User: The target is a deazaflavin-dependent oxidoreductase of the nitroreductase family, from Chloroflexota: MWYNPIIALILRSPLHGMLSSGIMVVTYIGRKSGRTISVPVSYVRDDEDGNVLWTTSLRKRTWWRNLRGEALVTLRLRGKNRPARAEALEDEDEVADALYYYLTLTPSFAKHFDVALDEEGEPVEEDLVRAAQKRVVVRFNLQ

The starting minibinder is: MEERIKELKEKFEKLKKKYPNMKKFEEIIEKLLRRADRLYEKIQKSGGEEREKLEKSLKFTLNLIERFMKPHDKFMKEKAQ

A model of the two together, with the target as the first chain:
């Protein structure tokens, strides 16, 4: 099986730059320590604004707390370092709406949030509310 | 519930004229409005616990439509203009 040659071709082509989701590394300065910290996160690109990236985190994780208010970060995104502004959404109602929107961009992530989809492909409402109690959403705006 | 659906449809038509370049949100709201109509139809044929579940789903759907139609334009696109 030669998966690497096909993957290498995709990564070298213009199609690589058009993928709507993936993994990036967020680099920020810790507010208490002053140290530079890097964290890998899954993301999805916004369909309406290509400068906007969405990611989520469990509320119990500490990294997103450094992004409360508005914070400047560096994103290692598709092999390039990109400056961005980050904003963490933590209000449960705001998070539920953002998670709904996130799932319209990448429905396959519903399982990761423990959100079932009904027969119409819509997130089950109780699951979405429950997910919003456990998670935050971080919005990045590329500079 | 029927009046609220009508009101949201009217608001949506006005919003489409005001923001014609918001195709993703237009698609989401259209889908949710069709879902609201289907839920309303099912509610008319239901009773008991099933009806209560359907009514909760319709209320959630209408609330979601309304929140997506609020001035999300400032939050979602303020830096694009």
């Amino acid at each position: 099986m030669w998966y690497n040659p096909i993957i290498a071709l995709i990564l070298r082509s213009p199609l690589h730059g058009m993928l709507s989701s993936g993994i990036m590394v967020v680099t920020y300065i810790g507010r208490k320590s002053g140290r530079t910290i890097s964290v890998p996160v899954s993301y999805v690109r916004d369909d309406e604004d290509g400068n906007v990236l969405w990611t989520t985190s469990l509320r119990k994780r500490t990294w997103w707390r450094n992004l409360r208010g508005e914070a400047l970060v560096t994103l290692r995104l598709r092999g390039k370092n990109r400056p961005a502004r980050a904003e963490a959404l933590e209000d449960e109602d705001e998070v539920a709406d953002a998670l709904y929107y996130y799932l319209t961009l990448t429905p396959s992530f519903a399982k990761h949030f423990d959100v079932a989809l009904d027969e119409e492909g819509e997130p089950v409402e109780e699951d979405l509310v429950r997910a919003a109690q456990k998670r935050v959403v971080v919005r990045f705006n590329l500079q | 519930m029927e009046e609220r659906i009508k009101e949201l449809k009217e608001k949506f038509e006005k919003l489409k004229k005001k923001y014609p370049n918001m195709k993703k949100f237009e698609e989401i709201i259209e889908k949710l409005l069709r879902r609201a109509d289907r839920l309303y139809e099912k509610i008319q044929k239901s009773g008991g616990e099933e009806r209560e579940k359907l009514e909760k789903s319709l209320k959630f759907t209408l609330n979601l439509i309304e929140r997506f139609m609020k001035p999300h334009d400032k939050f979602m696109k303020e830096k694009a203009q």

Where do they meet?

Reply: The binder's second and third helices cover a target helix bearing Asp97, Tyr100, Tyr101 and Thr104. Around it lie acidic stretches, Asp46 to Asp49 and Asp118 to Glu125, and Arg139 on a strand. Every structure and binding effect here is computed, not measured. Mutations are always in the binder, and the partners I name belong to the target. The baseline is the best design so far, initially the starting sequence.

User: What happens with histidine in place of Asn21, tyrosine in place of Lys42 and glutamate in place of Met76?

Reply: Asn21 grazes Glu48, Lys42 forms a salt bridge with Glu119, and Met76 has no steady partner. The variant is predicted to be severely damaging, with no reliable binding arrangement. Losing the bridge may contribute, but the mutations cannot be separated.

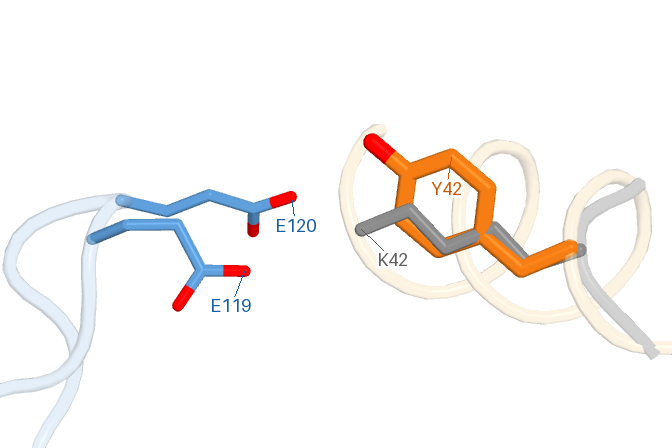
Tyrosine in place of Lys42, overlaid on the baseline pose near Glu119 and Glu120, with the old side chain gray, the new orange and target residues blue. The close-ups each come from a single predicted structure, whose polar contacts are dashed; the text goes by what most predictions agree on, which may be fewer bonds.

User: And methionine in place of Ile28, leucine in place of Phe68 and arginine in place of Phe75?

Reply: Ile28 rests against Tyr101 and Thr104, Phe68 against Tyr100 and Tyr101, and Phe75 against Arg139. The modelled interface deteriorates. Met28 adds Tyr100, but Leu68 loses Tyr101, Arg75 finds no steady partner, and the binder's residues 23 to 25 shed contacts. Leucine may cover the tyrosines less well, though it is not tested alone.

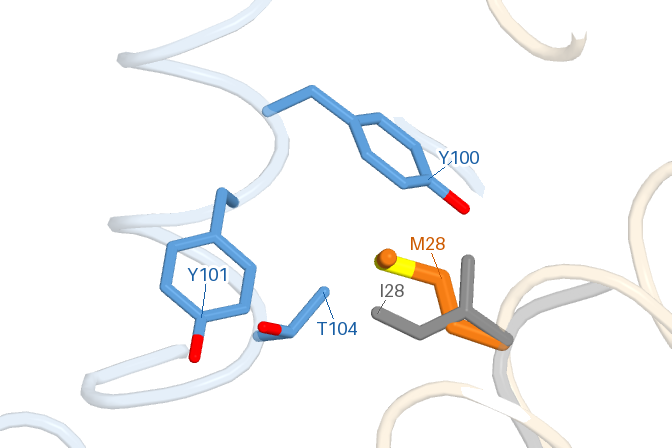
Methionine in place of Ile28, with Tyr100, Tyr101 and Thr104.

User: What about tryptophan in place of Phe60?

Reply: Phe60 lies against Glu125 and Leu128. The mutation is predicted to be tolerated, scarcely changing the result, so the baseline stays. Trp60 keeps both partners and hydrogen-bonds to Glu125, while the binder's Arg35 loses its bridge to that glutamate. Gains and losses across the interface may cancel.

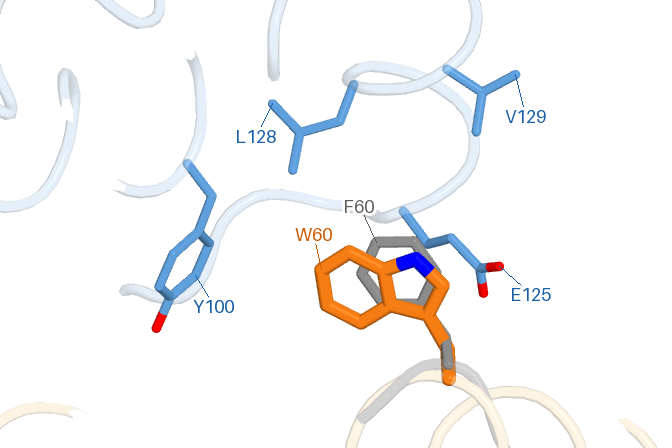
Tryptophan in place of Phe60, with Tyr100, Glu125, Leu128 and Val129.

User: Take phenylalanine in place of Ile28, glutamine in place of Arg67 and tyrosine in place of Phe75.

Reply: Ile28 meets Tyr101 and Thr104, Arg67 bridges to Asp97, and Phe75 touches Arg139. This comes out far behind in the prediction, without a trustworthy placement. Neutral glutamine cannot form the salt bridge, but the new rings could also be responsible.

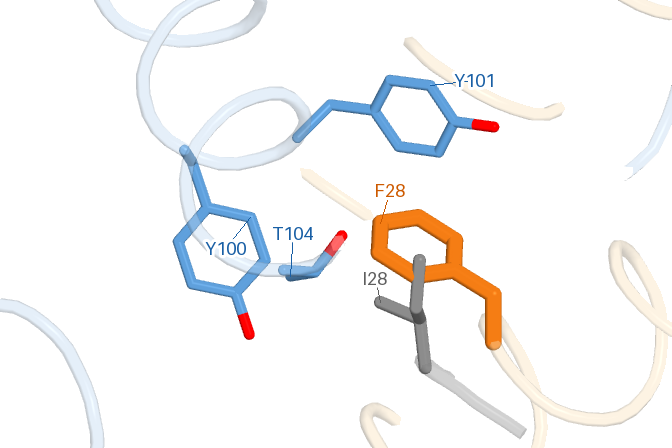
Phenylalanine in place of Ile28, with Tyr100, Tyr101 and Thr104.

User: How does leucine in place of Lys24 fare?

Reply: Lys24 bridges to Asp47 and hydrogen-bonds to the backbone of Thr104, while its own backbone bonds to Glu48. Leucine is predicted to weaken binding drastically, and no dependable complex emerges. Its side chain offers neither charge nor a hydrogen-bond donor, which this acidic spot probably needs.

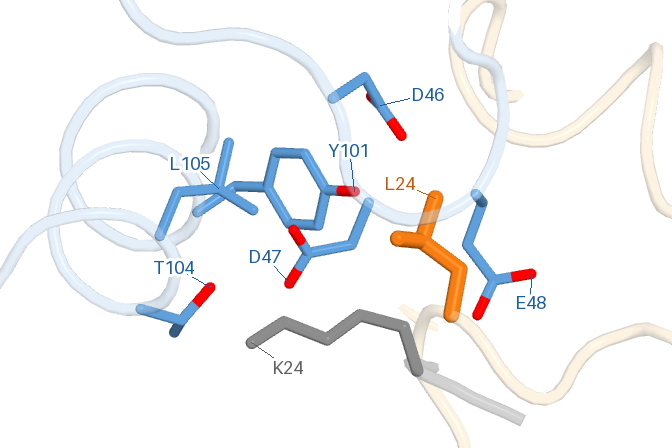
Leucine in place of Lys24, overlaid on the baseline pose near Asp47, Glu48 and Thr104.

User: Suppose there is lysine in place of Arg35 and arginine in place of Phe75.

Reply: Arg35 bridges to Asp118, Glu120 and Glu125 and leans on Glu122, while Phe75 touches Arg139. The pair is expected to hurt. Lys35 only brushes Asp118 and Glu122, and Arg75 sits near the like-charged Arg139. Either the lost bridges or repulsion could account for it.

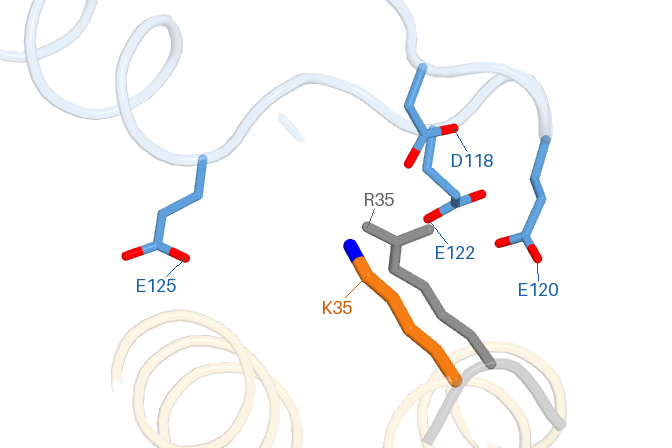
Lysine in place of Arg35, with Asp118, Glu120, Glu122 and Glu125.

User: And glutamine in place of Arg38?

Reply: Arg38 forms a salt bridge with Glu120. The prediction puts this variant behind. Gln38 hardly reaches Glu120, and the binder's Arg35 loses its bridge to Glu125, suggesting that a positive charge here helps hold the acidic loop.

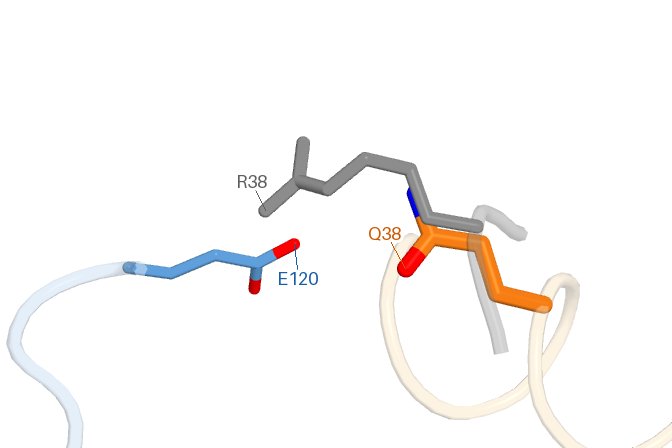
Glutamine in place of Arg38, with Glu120.

User: What of aspartate in place of Lys24, leucine in place of Arg67 and arginine in place of Phe75?

Reply: Lys24 pairs with Asp47, Arg67 with Asp97, and Phe75 contacts Arg139. Together the mutations are predicted to be highly damaging, leaving the binder's position uncertain. They remove both salt bridges and would put a negative charge beside Asp47 and Glu48, which plausibly repels it.

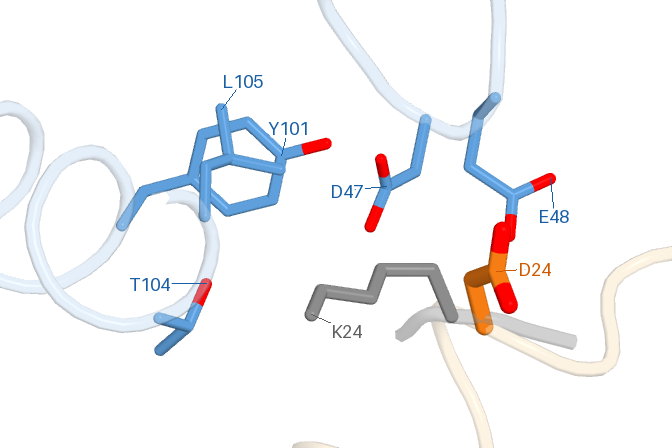
Aspartate in place of Lys24, overlaid on the baseline pose near Asp47, Glu48 and Thr104.

User: Consider tryptophan in place of Ile28 and tyrosine in place of Phe60.

Reply: Ile28 sits on Tyr101 and Thr104, and Phe60 on Glu125 and Leu128. The variant is predicted to weaken binding. Trp28 adds Tyr100, Tyr60 loses Leu128, and the binder shifts, breaking its Lys24 bond to Thr104 and its Arg35 bridge to Glu125. Tryptophan's bulk may force the move, though that is not isolated.

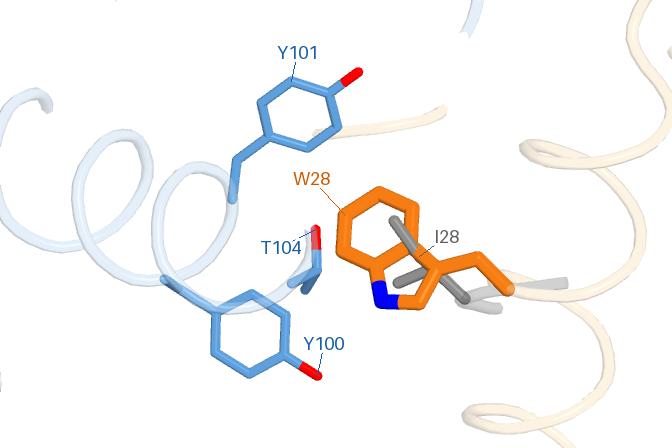
Tryptophan in place of Ile28, with Tyr100, Tyr101 and Thr104.

User: How about lysine in place of Arg35 with leucine in place of Phe68?

Reply: Arg35 engages Asp118, Glu120 and Glu125, and Phe68 covers Tyr100 and Tyr101. The modelled interface deteriorates sharply, and no convincing arrangement is found. Disturbing the acidic patch and the aromatic center together may be too much.

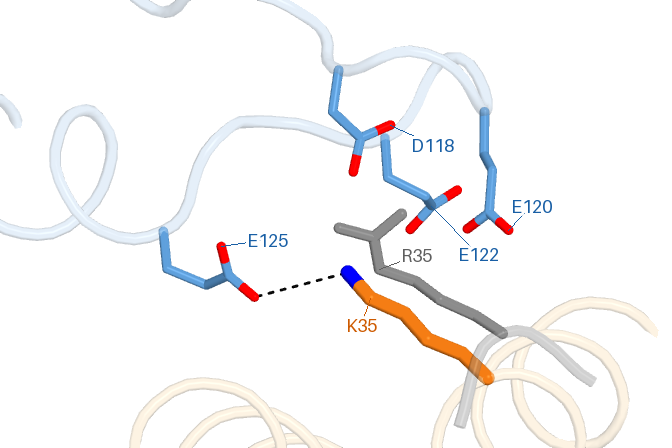
Lysine in place of Arg35, with Asp118, Glu120, Glu122 and Glu125.

User: What about arginine in place of Lys24, glutamate in place of Pro71 and arginine in place of Phe75?

Reply: Lys24 holds Asp47, Glu48 and Thr104, Pro71 has no steady partner, and Phe75 touches Arg139. This is predicted to be advantageous and becomes the baseline. Arg24 keeps the Asp47 bridge, adds a hydrogen bond to Thr104 and reaches Tyr101 and Leu105. Glu71 bridges to Arg139, perhaps offsetting the like charge of nearby Arg75. Replacing proline may also steady the helix, but no mutation can take sole credit.

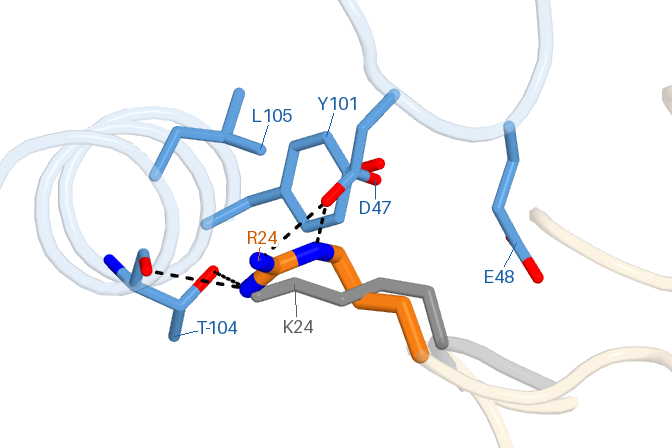
Arginine in place of Lys24, with Asp47, Glu48, Tyr101, Thr104 and Leu105.

User: From there, what about lysine in place of Met22 and tyrosine in place of Phe60?

Reply: Met22, in a loop, touches Glu48, and Phe60 meets Glu125 and Leu128. The pair comes out ahead in the prediction, and both are carried forward. Lys22 still touches Glu48, while Tyr60 keeps Glu125 but loses Leu128. The contacts do not explain the gain, although extra positive charge may suit the acidic loop.

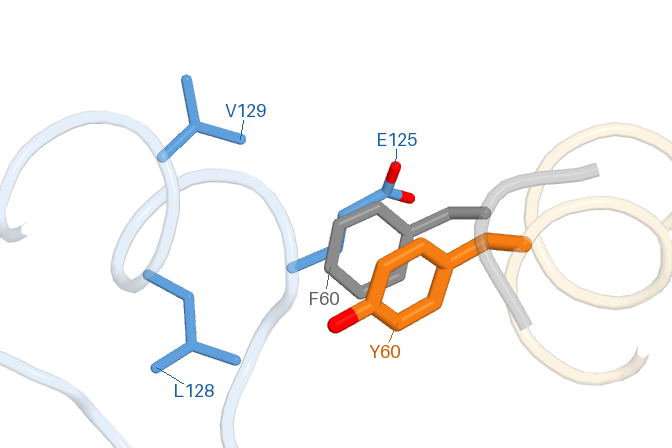
Tyrosine in place of Phe60, with Glu125, Leu128 and Val129.

User: And tyrosine in place of Phe68?

Reply: Phe68 now nestles against Asp97, Tyr100 and Tyr101. The mutation is expected to hurt badly. Of those partners, Tyr68 retains only Tyr101. The added hydroxyl probably fits poorly in this snug spot, displacing the ring.

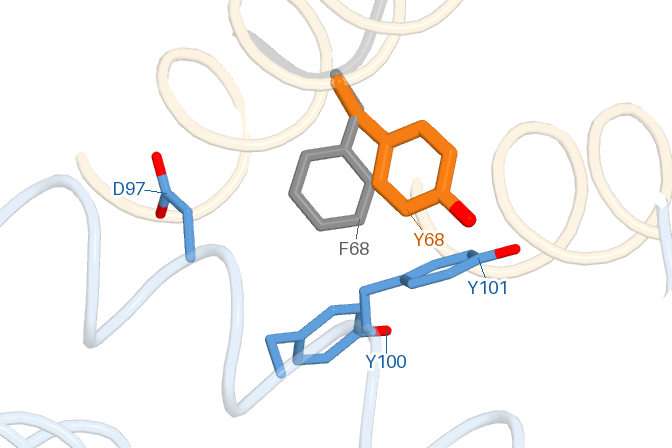
Tyrosine in place of Phe68, with Asp97, Tyr100 and Tyr101.

User: Take asparagine in place of Tyr60 and histidine in place of Arg75.

Reply: Tyr60 lies against Glu125, and Arg75, still near Arg139, now bridges to Asp46. Binding is predicted to weaken greatly, with no credible docked structure. Asparagine gives up the ring's broad surface, and histidine is shorter and mostly uncharged, so either could matter.

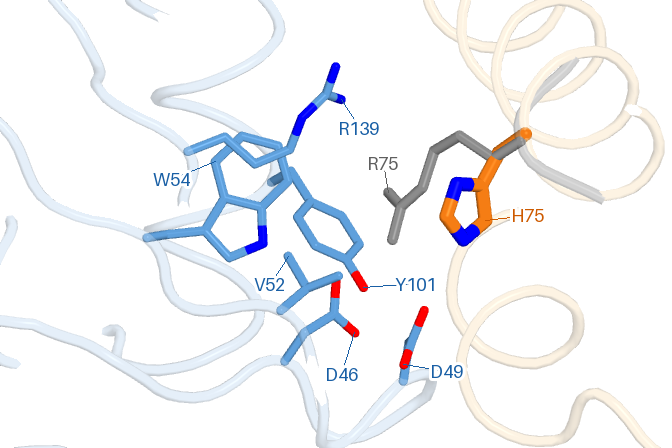
Histidine in place of Arg75, overlaid on the baseline pose near Asp46, Trp54 and Arg139.

User: What does methionine in place of Leu64 do?

Reply: Leu64 contacts Tyr100. The modelled interface improves, making this the baseline. Met64 touches both Asp97 and Tyr100, so its longer, flexible chain probably fits the target helix better. Elsewhere the binder's Ile28 gains Tyr100, its Ser57 bonds to Glu125 and its Arg24 backbone bonds to Glu48, although its Arg35 lets go of Asp118, Glu120 and Glu122.

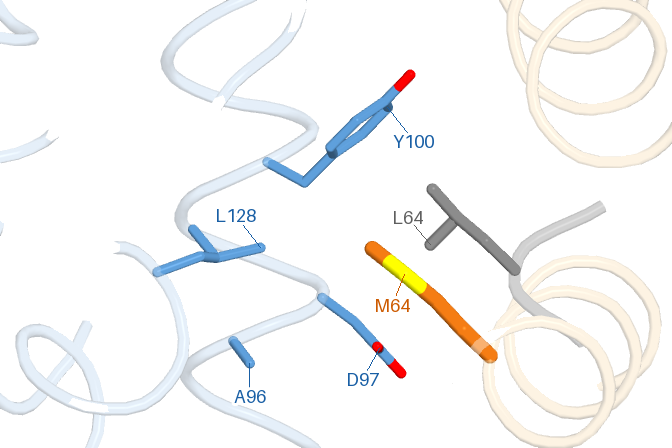
Methionine in place of Leu64, with Ala96, Asp97, Tyr100 and Leu128.

User: How about lysine in place of Arg67 and asparagine in place of Arg75?

Reply: Arg67 now bridges to Asp93 and Asp97, and Arg75 to Asp46. The prediction leaves this variant far behind, its placement unresolved. Lysine may span the aspartates less well than arginine's broad tip, but asparagine also gives up the charge facing Asp46.

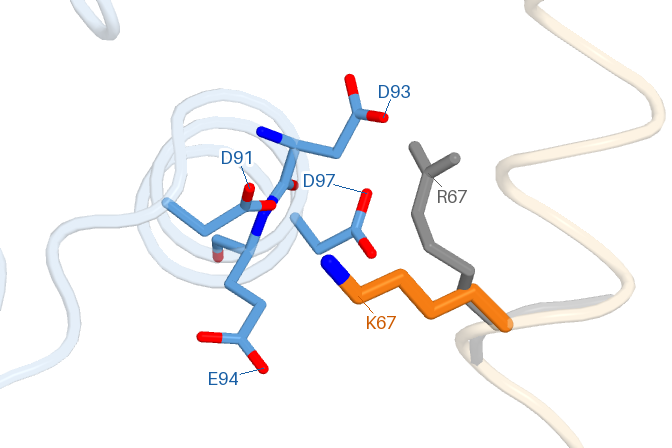
Lysine in place of Arg67, overlaid on the baseline pose near Asp93 and Asp97.

User: And alanine in place of Arg67, alone?

Reply: Arg67 lies along Asp93 and Asp97, pairing with each. Alanine is predicted to be very damaging. It makes only glancing contact with Asp97, and the binder's Ile28 loses Tyr100. As a lone mutation, it points to Arg67 as an anchor, probably through both charge and reach.

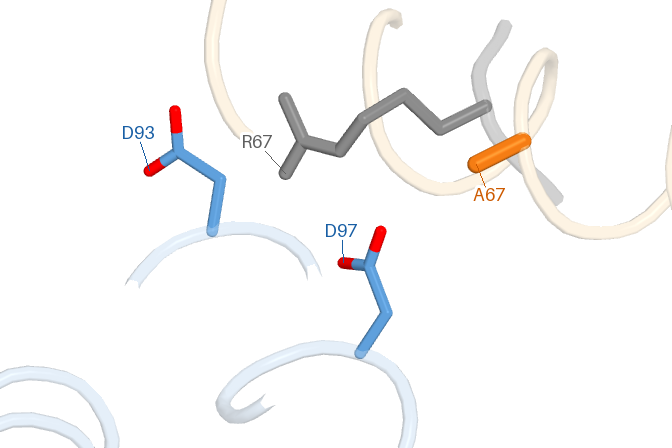
Alanine in place of Arg67, with Asp93 and Asp97.

User: What about glutamate in place of Arg67 and arginine in place of Lys79?

Reply: Arg67 holds those same aspartates, while Lys79 skims Glu48 and Asp49. This is expected to hurt severely, and the complex cannot be modelled with confidence. Charge reversal beside Asp93 and Asp97 is the likelier cause.

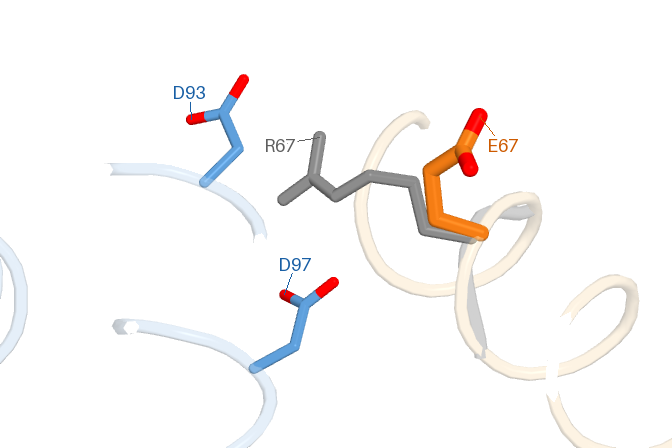
Glutamate in place of Arg67, overlaid on the baseline pose near Asp93 and Asp97.

User: And glutamate in place of Arg67, leucine in place of Phe68 and arginine in place of Lys79 together?

Reply: Arg67 pairs with Asp93 and Asp97, Phe68 meets Asp97, Tyr100 and Tyr101, and Lys79 brushes Glu48 and Asp49. The modelled interface deteriorates greatly. The binder sits differently, with Glu67 grazing Arg139, Leu68 against Glu48 and Tyr101, and Arg79 lacking a steady partner. Altering neighboring anchors probably undoes the original fit.

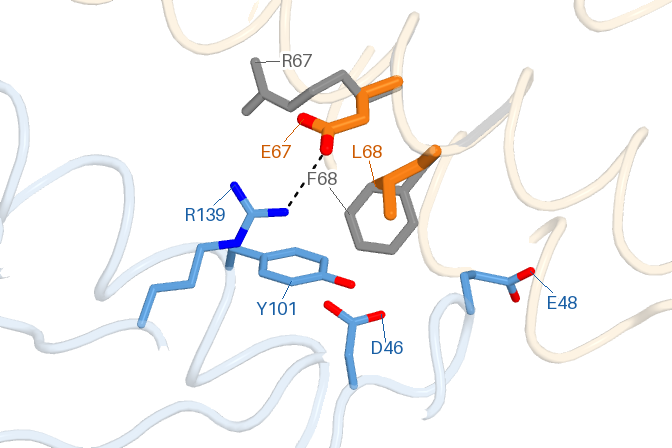
Leucine in place of Phe68 and glutamate in place of Arg67, with the old binder overlaid on the new pose near Glu48, Tyr101 and Arg139.

User: Which design is best overall?

Reply: The one carrying Lys22, Arg24, Tyr60, Met64, Glu71 and Arg75. It comes out far ahead of the start in the prediction, with a confidently modelled interface. Its sequence is: MEERIKELKEKFEKLKKKYPNKKRFEEIIEKLLRRADRLYEKIQKSGGEEREKLEKSLKYTLNMIERFMKEHDKRMKEKAQ

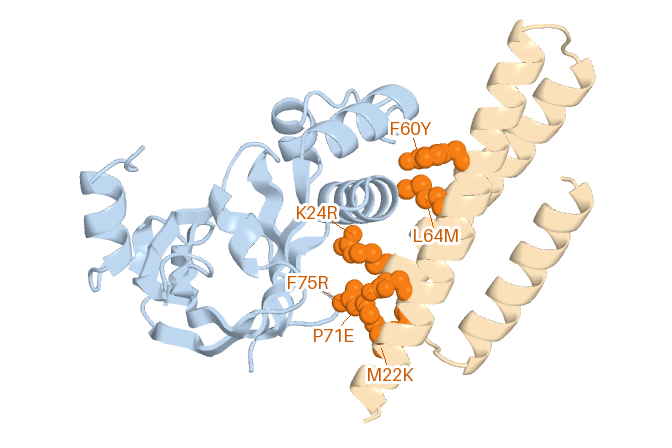
The final complex, with the target pale blue, the binder pale orange and side chains that differ from the start as orange spheres.

User: So what does this target want from a binder?

Reply: The predictions favor a nonpolar center ringed by complementary charges. The binder's Ile28, Leu32, Met64 and Phe68 cover the surface around the target's Tyr100 and Tyr101, with methionine preferred over leucine at 64 and phenylalanine over tyrosine at 68. Binder position 60 accommodates different aromatic rings beside Glu125.

Around that center, they favor long, positive binder side chains: Arg24 toward Asp47 and Thr104, Arg38 toward Glu120, and Arg67 toward Asp93 and Asp97. The binder's Glu71 and Arg75 complement Arg139 and Asp46, though their support comes only from combined mutations.

They argue against removing or reversing the charge at binder positions 24 and 67, neutralizing 38, or adding a hydroxyl at 68. Bulky rings at 28 and leucine at 68 also look unfavorable, but neither is tested alone.